Redesigning an antibody against a Methylobacterium DUF6894 protein

The starting design is an antibody Fv modelled against a DUF6894 domain-containing protein from Methylobacterium. Every structure and binding outcome here is computed, and none comes from a measurement.

Target: MARYRFHCTNGLECVFDARGADIRAAGRLPLRARRVAVDVMRALSDRTDWSEWQVSVHDLTGRRVMVQPFRQLVGDRPLAA

Starting design: VH: QVQLQESGPGLVKPSETLSLTCSVSGGSFSGYLWTWIRQPPGKGLEWVGYIRDDGSANYNPSLKSRITISVAPSKNHFSLELTSMTAADTAVYYCARSEGENSREIAYWGQGTLVTVSS VL: DIVMTQSPVSLPVTPGEPASISCNSSQSSQQAGIHRVVDWYLQKPGQSPKLMIYLNINRDFGVPDRFSGSGSGTDFTLKISRVEAEDVGVYYCMQSTPTSTTFGPGTRVDIK

Backbone model:
């Protein structure tokens, strides 16, 4: 189990995750990233264009360990064949 | 590991066109902003512009359309042309790469090449 | 069109002491919970700039934990908790729009 922060950003603006979350295994990071992305979009519902946004996942030293684009997590297009 | 190396002339005459090439090794071209930055001697950093692998570019408005940035992914190059050179354009020119289109930090820099404009 | 300022212009430091560098931007996104961001670069004498902090708070690979960043609104800060001799150089903040990028004018950090 390790603690990660799930920041959401388009490179210009950011929604910072000050608390982070304890994750039991690294394979669970995408599931949490999806939850964080949905929560951010719901909380900021007056914003309609999230196409350039991604979840940037960091360990507590600040090192980026994963990047998940919003389009891949909340999907408005079918997966490629 | 991505490596970037500038090449081109170190001396340019006034009114001529500067042409620089950045050679890229160790990485893919897609999904990044391929960037030129310059620094006049003893002065600060100035963004010149960037280009995506699809050829779409954005330029520093203060350089008044004297800039053309081009990309040749199949040759692992991108380039800068700056027309109508003057003494004010004397600078170290860096090529660089962002982490991605959605991550604007510039994590990879060339060593820079000094371009002097003199009569 | 972003206008970036930095203060101080020059910051003489004593090794072991803290240091603080400010950057200010003409553009803000004061929607609740959303922040505009900067990246910080150090240019040591005779070297290319090196990314230090990105997205206000995140250290790049290999950057010591004595470096930290923060920001709110249009104001951004880089802090060094205990300055070392290797920290000398010029620090630049940088901010982008969808179509442009602007560096701050730089803060020179020197040993007293």
């Amino acid at each position: 189990m390790a603690r990660y922060r799930f920041h959401c950003t388009n490179g210009l603006e950011c929604v910072f995750d000050a608390r982070g979350a304890d994750i039991r295994a690294a394979g669970r990071l995408p599931l949490r990233a999806r939850r964080v992305a949905v929560d951010v979009m719901r909380a900021l519902s007056d914003r309609t264009d999230w196409s350039e946004w991604q979840v940037s996942v960091h360990d507590l030293t600040g090192r980026r360990v994963m990047v998940q684009p919003f389009r891949q997590l909340v999907g408005d297009r079918p997966l490629a064949a | 590991q991505v490596q970037l190396q500038e090449s081109g002339p170190g001396l340019v005459k006034p009114s001529e066109t500067l042409s620089l090439t950045c050679s890229v090794s160790g990485g893919s071209f897609s999904g990044y902003l391929w960037t030129w930055i310059r620094q006049p001697p003893g002065k600060g950093l100035e963004w010149v512009g960037y280009i995506r692998d699809d050829g779409s570019a954005n330029y520093n408005p203060s350089l008044k359309s004297r800039i053309t940035i081009s990309v040749a992914p199949s040759k692992n190059h991108f380039s800068l042309e700056l027309t109508s050179m003057t003494a004010a354009d004397t600078a170290v020119y860096y090529c660089a790469r962002s982490e991605g289109e959605n991550s604007r930090e510039i994590a990879y820099w060339g060593q820079g090449t000094l371009v002097t404009v003199s009569s | 069109d972003i206008v970036m300022t930095q203060s101080p212009v020059s910051l003489p430091v004593t090794p072991g002491e803290p240091a603080s560098i400010s950057c200010n931007s003409s553009q803000s996104s004061q929607q609740a919970g959303i922040h505009r961001v900067v990246d910080w670069y150090l240019q040591k004498p005779g070297q290319s700039p090196k990314l230090m902090i990105y997205l206000n708070i995140n250290r790049d690979f290999g950057v010591p934990d004595r470096f930290s960043g923060s920001g709110s609104g249009t104001d951004f800060t880089l802090k060094i908790s205990r300055v070392e001799a290797e920290d000398v150089g010029v620090y630049y903040c940088m901010q982008s729009t969808p179509t442009s990028t602007t560096f701050g004018p730089g803060t020179r950090v020197d040993i007293k």

Numbering runs sequentially along each chain. H: and L: mark the heavy and light chains, and unprefixed residues belong to the target.

CDR-L1 lies along a target strand, with L:His35 and L:Val37 making backbone hydrogen bonds to Cys14 and Leu12. CDR-L2 rests against Thr9, Phe16 and His58, while CDR-H3 reaches Gly11, Glu52, Gln54 and Arg64. Each variant is compared with its parent, the best design so far.

The first variant combines H:Glu99→Leu, L:Ala32→Pro and L:His35→Gln, and predicted affinity improves over the parent. L:Gln35 keeps the histidine's backbone bond to Cys14 and its contact with Phe16. H:Leu99 only grazes Arg64, as the glutamate did, and L:Pro32 gives up a faint touch on Leu44. Elsewhere, H:Arg52 and H:Arg104 gain salt bridges to Glu52, while H:Asn102 loses its hydrogen bonds and H:Glu105 its bridge to Arg64. No single substitution can be credited, and all three carry forward.

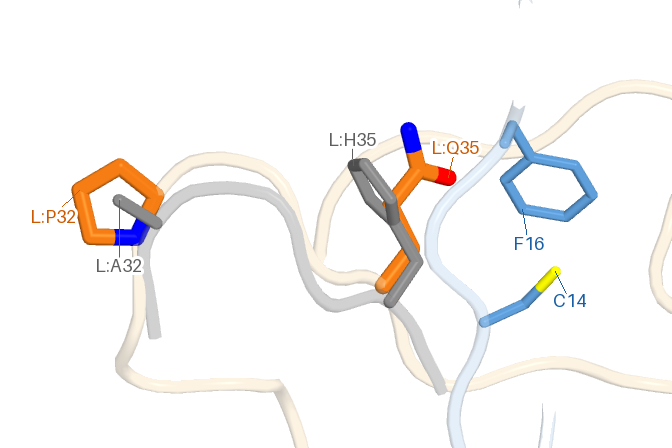
L:His35→Gln and L:Ala32→Pro with Cys14 and Phe16, showing old side chains in gray, new ones in orange and target residues in blue. Only one of the repeated predictions is pictured each time, with dashes for its possible hydrogen bonds; the text goes by what most predictions agree on, which may be fewer bonds.

Together, L:Gln35→Leu, L:Tyr54→Phe and L:Ser96→Pro render the binder far less potent in the prediction. L:Leu35 and the framework residue L:Phe54 keep their predecessors' contacts, and L:Pro96 in CDR-L3 sits more firmly against Leu12. Both salt bridges to Glu52 disappear, however, which may explain the drop without revealing which substitution causes it.

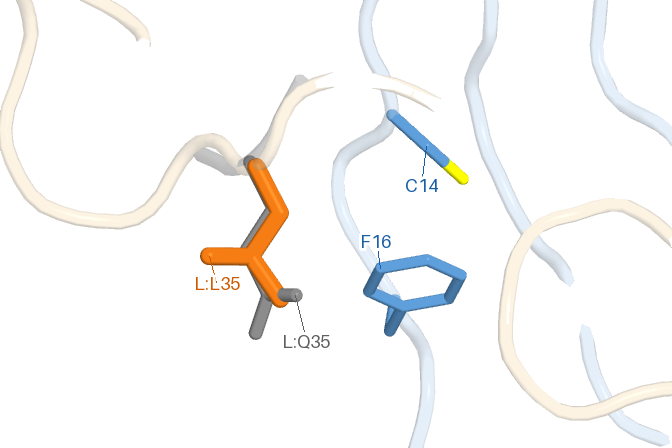
L:Gln35→Leu with Cys14 and Phe16.

Relative to the parent, L:Gly33→Ala, L:Gln35→Tyr and L:Tyr54→Phe make the predicted interaction far weaker. The model finds no reliable placement for this antibody. L:Gly33 and L:Gln35 both lie by Cys14, so added bulk might disturb the backbone pairing, though the three substitutions cannot be separated.

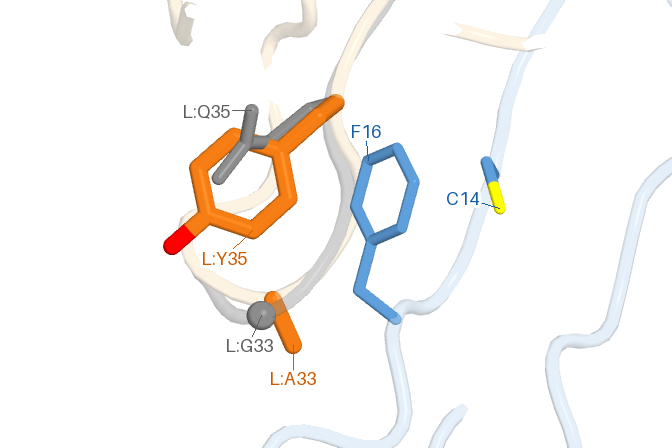
L:Gln35→Tyr and L:Gly33→Ala with Cys14 and Phe16.

The predicted effect of L:Tyr54→Asp on binding is negative. The tyrosine ring lies against His58, and aspartate trades that contact for a salt bridge with Arg64. The charge pair apparently fails to repay the lost packing.

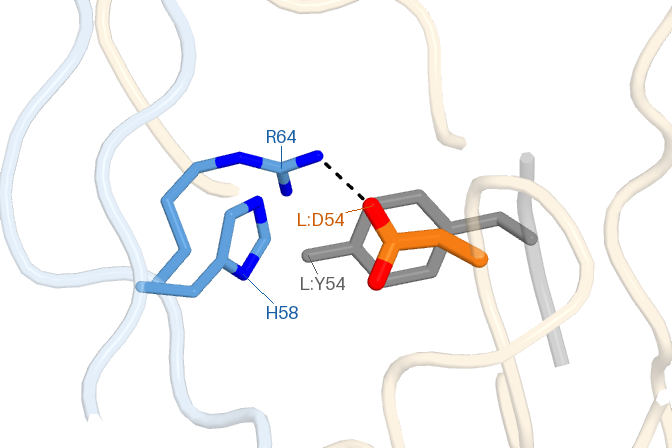
L:Tyr54→Asp with His58 and Arg64.

With H:Asn102→Phe, computed affinity falls below the parent's. This CDR-H3 asparagine only brushes the target, whereas phenylalanine settles against Pro69 and Arg71. Polar contacts to Arg64 also appear, but H:Arg104 leaves Leu12, and L:Ile34 shifts from Val15 and Trp53 to Leu44. The new ring may gain its foothold at the expense of the fit elsewhere.

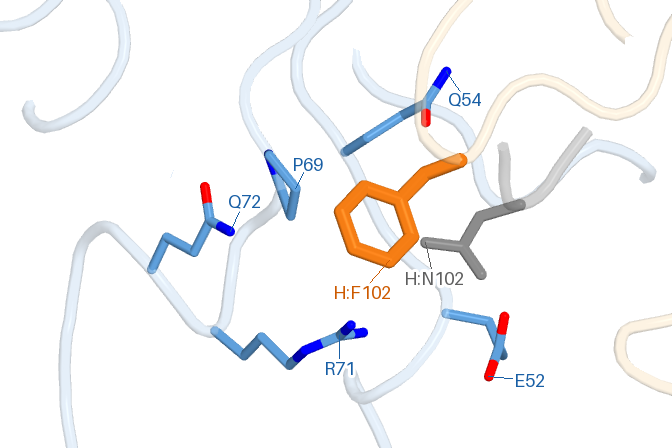
H:Asn102→Phe with Glu52, Gln54, Pro69 and Arg71.

L:Gln31→Glu leaves predicted potency about the same. This CDR-L1 residue's hydrogen bond to Arg47 becomes a salt bridge, but the new negative charge also sits near Glu13. Attraction and repulsion plausibly cancel, and the parent stays.

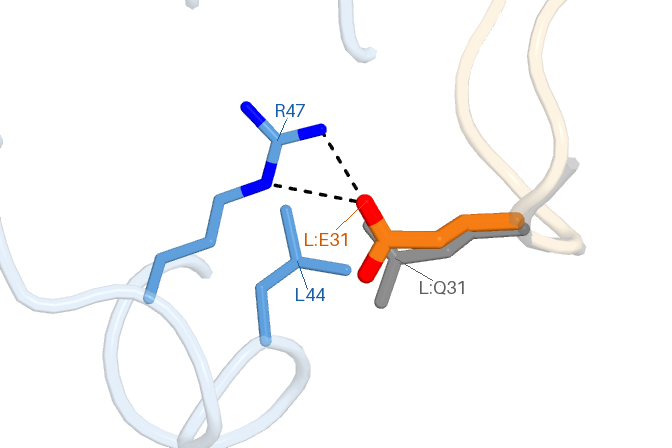
L:Gln31→Glu with Leu44 and Arg47.

Compared with the parent, H:Arg52→Phe makes the modelled interaction far weaker. The CDR-H2 arginine forms a salt bridge with the target's Glu52, while phenylalanine finds no lasting partner. An uncharged ring cannot complement a carboxylate, and the size of the loss suggests that this bridge is an anchor.

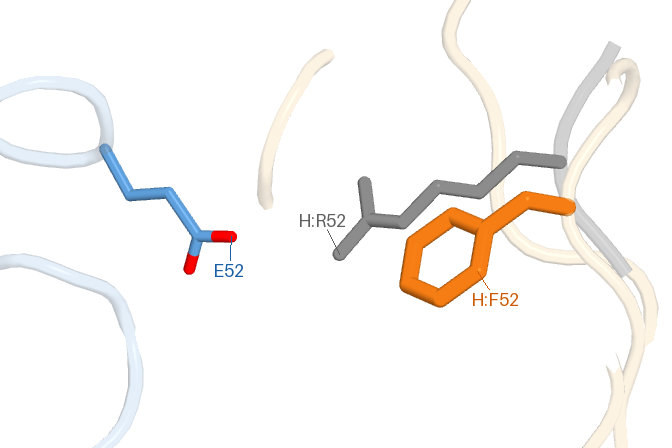
H:Arg52→Phe with the target's Glu52.

L:Arg36→Asp has a strongly negative effect on predicted binding. The arginine makes only glancing contact with Leu12 and Glu13, yet the variant has no dependable bound pose. Reversing the charge beside Glu13 probably introduces repulsion in the middle of the paired stretch of CDR-L1.

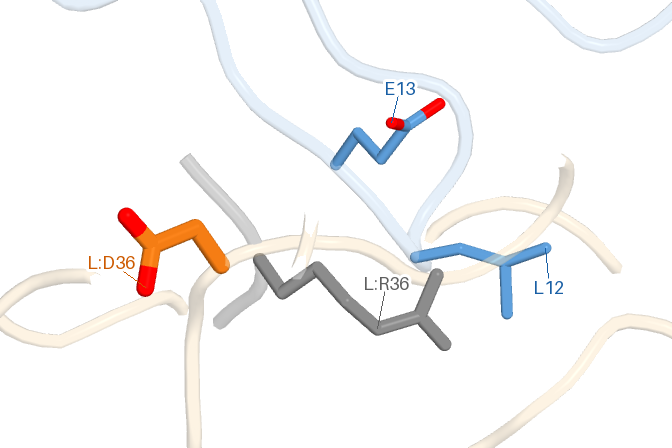
L:Arg36→Asp, laid onto the parent's pose, with Leu12 and Glu13.

With L:Gly33→Phe, L:Ile57→Gln and L:Ser96→Asp, expected affinity declines. L:Phe33 reaches Leu44, where the glycine only skimmed Cys14 and Val15. L:Gln57 still meets Phe16, and L:Asp96 stays at the fringe of Leu12. Putting polar groups beside hydrophobic residues could be costly, but the contacts single out no cause.

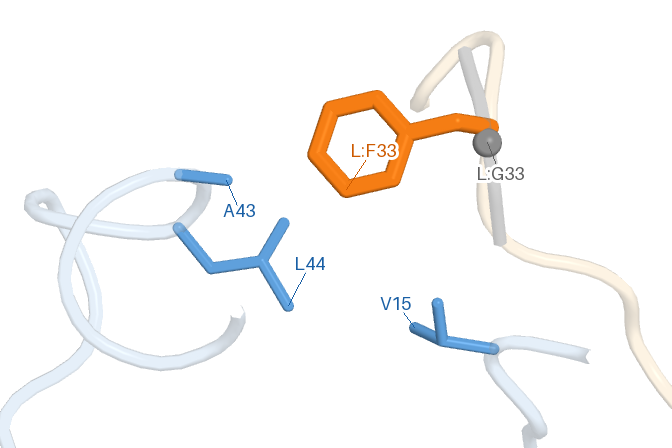
L:Gly33→Phe with Val15, Ala43 and Leu44.

L:Asn58→Phe renders the binder more potent in the model. The CDR-L2 asparagine touches and hydrogen bonds to His58. Phenylalanine gives up that bond but nestles among His7, Phe16, His58 and Gly62, and H:Glu105 regains its bridge to Arg64. A ring of this size seems to suit the largely aromatic patch, and the variant becomes the parent.

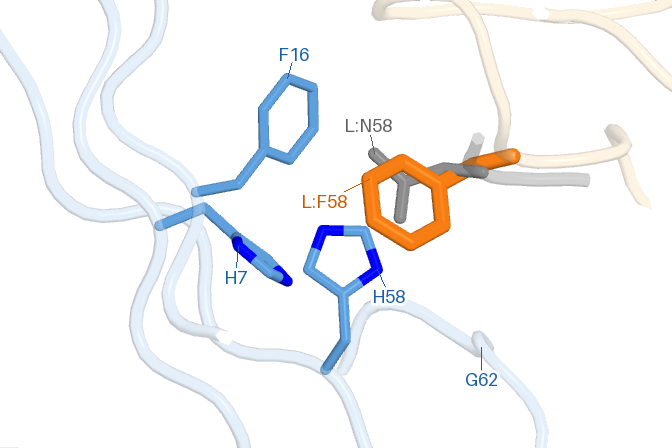
L:Asn58→Phe with His7, Phe16, His58 and Gly62.

Relative to this parent, L:Gln31→Asn makes the predicted interaction neither clearly stronger nor weaker. Glutamine hydrogen bonds to Asp46 and Arg47, while the shorter asparagine merely grazes Leu44 and Arg47. As with glutamate earlier, little changes overall, suggesting a tolerant position. The glutamine stays.

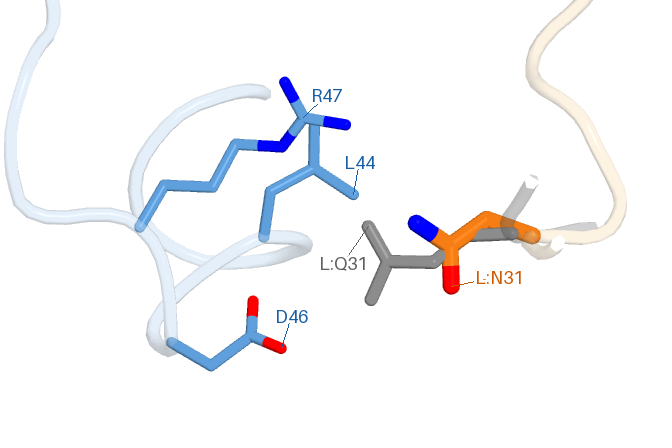
L:Gln31→Asn with Leu44, Asp46 and Arg47.

The computed effect of L:Phe58→Trp is strongly negative. Tryptophan keeps His7, His58 and Gly62 but loses Phe16, and the H:Glu105 bridge to Arg64 goes too. The patch appears to want a particular fit, with asparagine too small and polar, and tryptophan too bulky to seat the same way.

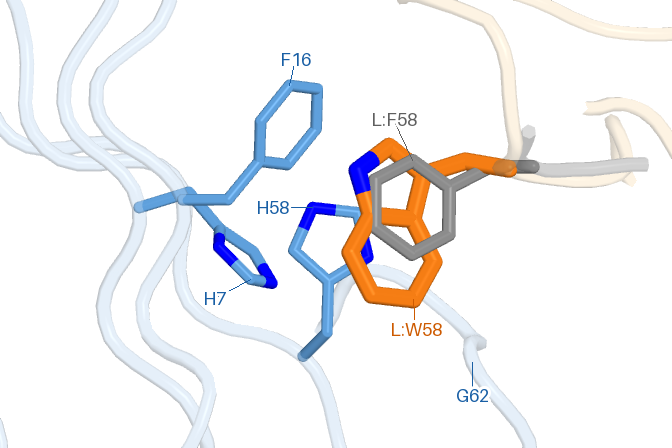
L:Phe58→Trp with His7, Phe16, His58 and Gly62.

With L:Leu55→Phe, predicted affinity drops far below the parent's. Both side chains rest on Thr9, so the larger one gains no new partner for CDR-L2. Around Leu12, L:Arg36 and L:Gln95 lose contact while L:Pro98 gains it. Crowding is possible, but these shifts do not explain so large a loss.

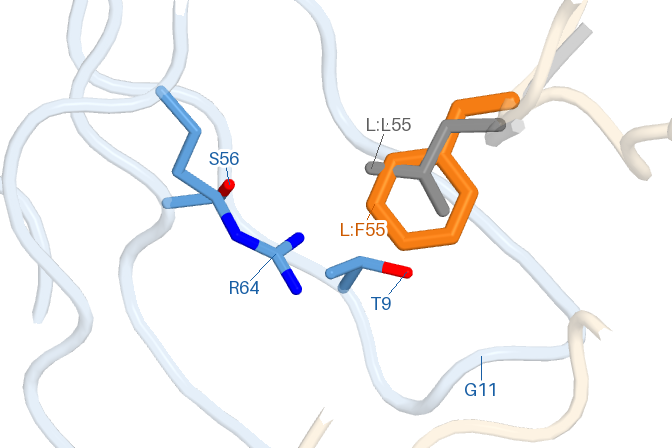
L:Leu55→Phe with Thr9, Gly11, Ser56 and Arg64.

L:Gln27→Tyr makes the binder less potent, according to the prediction. Tyrosine turns a marginal CDR-L1 contact with Leu12 into real packing, and no other contact changes. The contacts leave this result unexplained.

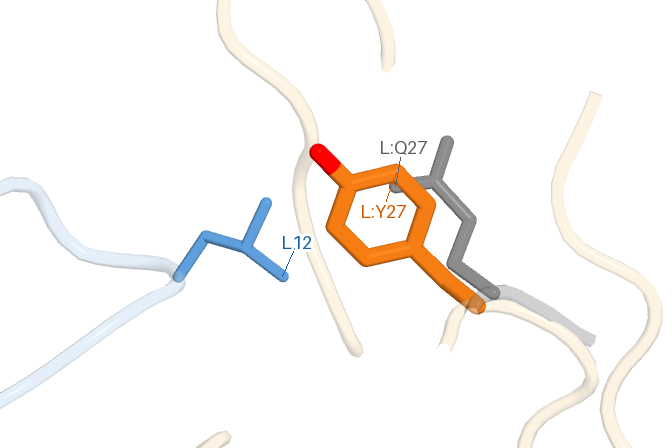
L:Gln27→Tyr with Leu12.

Against the parent, H:Ser103→Asp makes the predicted interaction stronger. The CDR-H3 serine hydrogen bonds to Arg64, whereas aspartate forms a salt bridge with it and a hydrogen bond to Gln54. H:Glu105 releases Arg64, and H:Arg104 returns to Gly11 and Leu12. A short acid seems well placed to serve both polar partners, and this substitution carries forward.

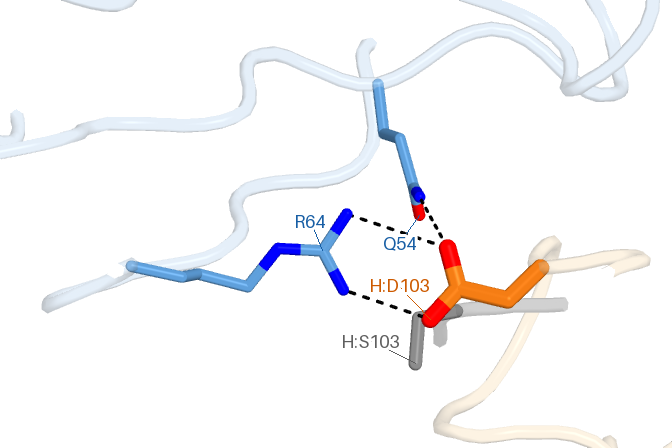
H:Ser103→Asp with Gln54 and Arg64.

The combined effect of H:Leu99→Tyr, L:Arg36→Glu and L:Phe58→Trp on modelled binding is strongly negative. H:Tyr99 loses the leucine's slight contact with Arg64, L:Glu36 puts a like charge beside Glu13, and L:Trp58 again misses Phe16. The latter two echo earlier losses, though each substitution's share is unknown.

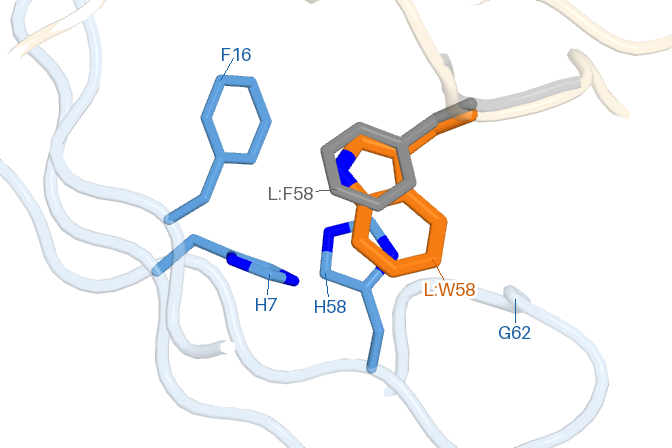
L:Phe58→Trp with His7, Phe16, His58 and Gly62.

The best design overall carries H:Glu99→Leu, H:Ser103→Asp, L:Ala32→Pro, L:His35→Gln and L:Asn58→Phe. It is predicted to bind far better than the start, and its interface is modelled with confidence.

Final design: VH: QVQLQESGPGLVKPSETLSLTCSVSGGSFSGYLWTWIRQPPGKGLEWVGYIRDDGSANYNPSLKSRITISVAPSKNHFSLELTSMTAADTAVYYCARSLGENDREIAYWGQGTLVTVSS VL: DIVMTQSPVSLPVTPGEPASISCNSSQSSQQPGIQRVVDWYLQKPGQSPKLMIYLNIFRDFGVPDRFSGSGSGTDFTLKISRVEAEDVGVYYCMQSTPTSTTFGPGTRVDIK

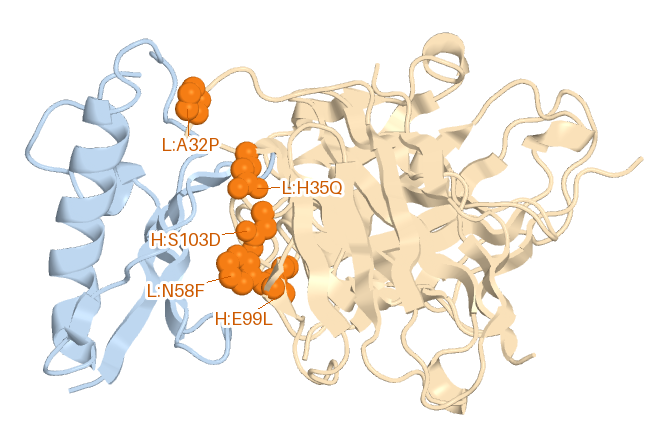
The whole final complex, with the target in pale blue, the binder in pale orange and side chains that differ from the start as orange spheres.

For this target, the predictions favor backbone pairing from L:Gln35 and L:Val37 to Cys14 and Leu12, surrounded by well-fitted nonpolar side chains. L:Ile34 covers Val15 and Trp53, L:Leu55 meets Thr9, L:Tyr54 meets His58 and L:Ile57 meets Phe16. The patch of His7, Phe16 and His58 prefers phenylalanine at L:58.

They also favor matched charges from the heavy chain: arginines at H:52 and H:104 for Glu52, aspartate at H:103 for Arg64 and Gln54, and the original H:Glu101, which ends up paired with Arg71. L:36 is best left as arginine near Glu13, while L:31 accepts each polar side chain tried.

The models argue against an acid at L:36 or L:54, removing the charge at H:52, tryptophan at L:58, and the aromatic rings tried at L:27, L:55 and H:102. Several of those substitutions add a contact and still lower predicted affinity, so a new contact is worth judging by how the whole interface responds.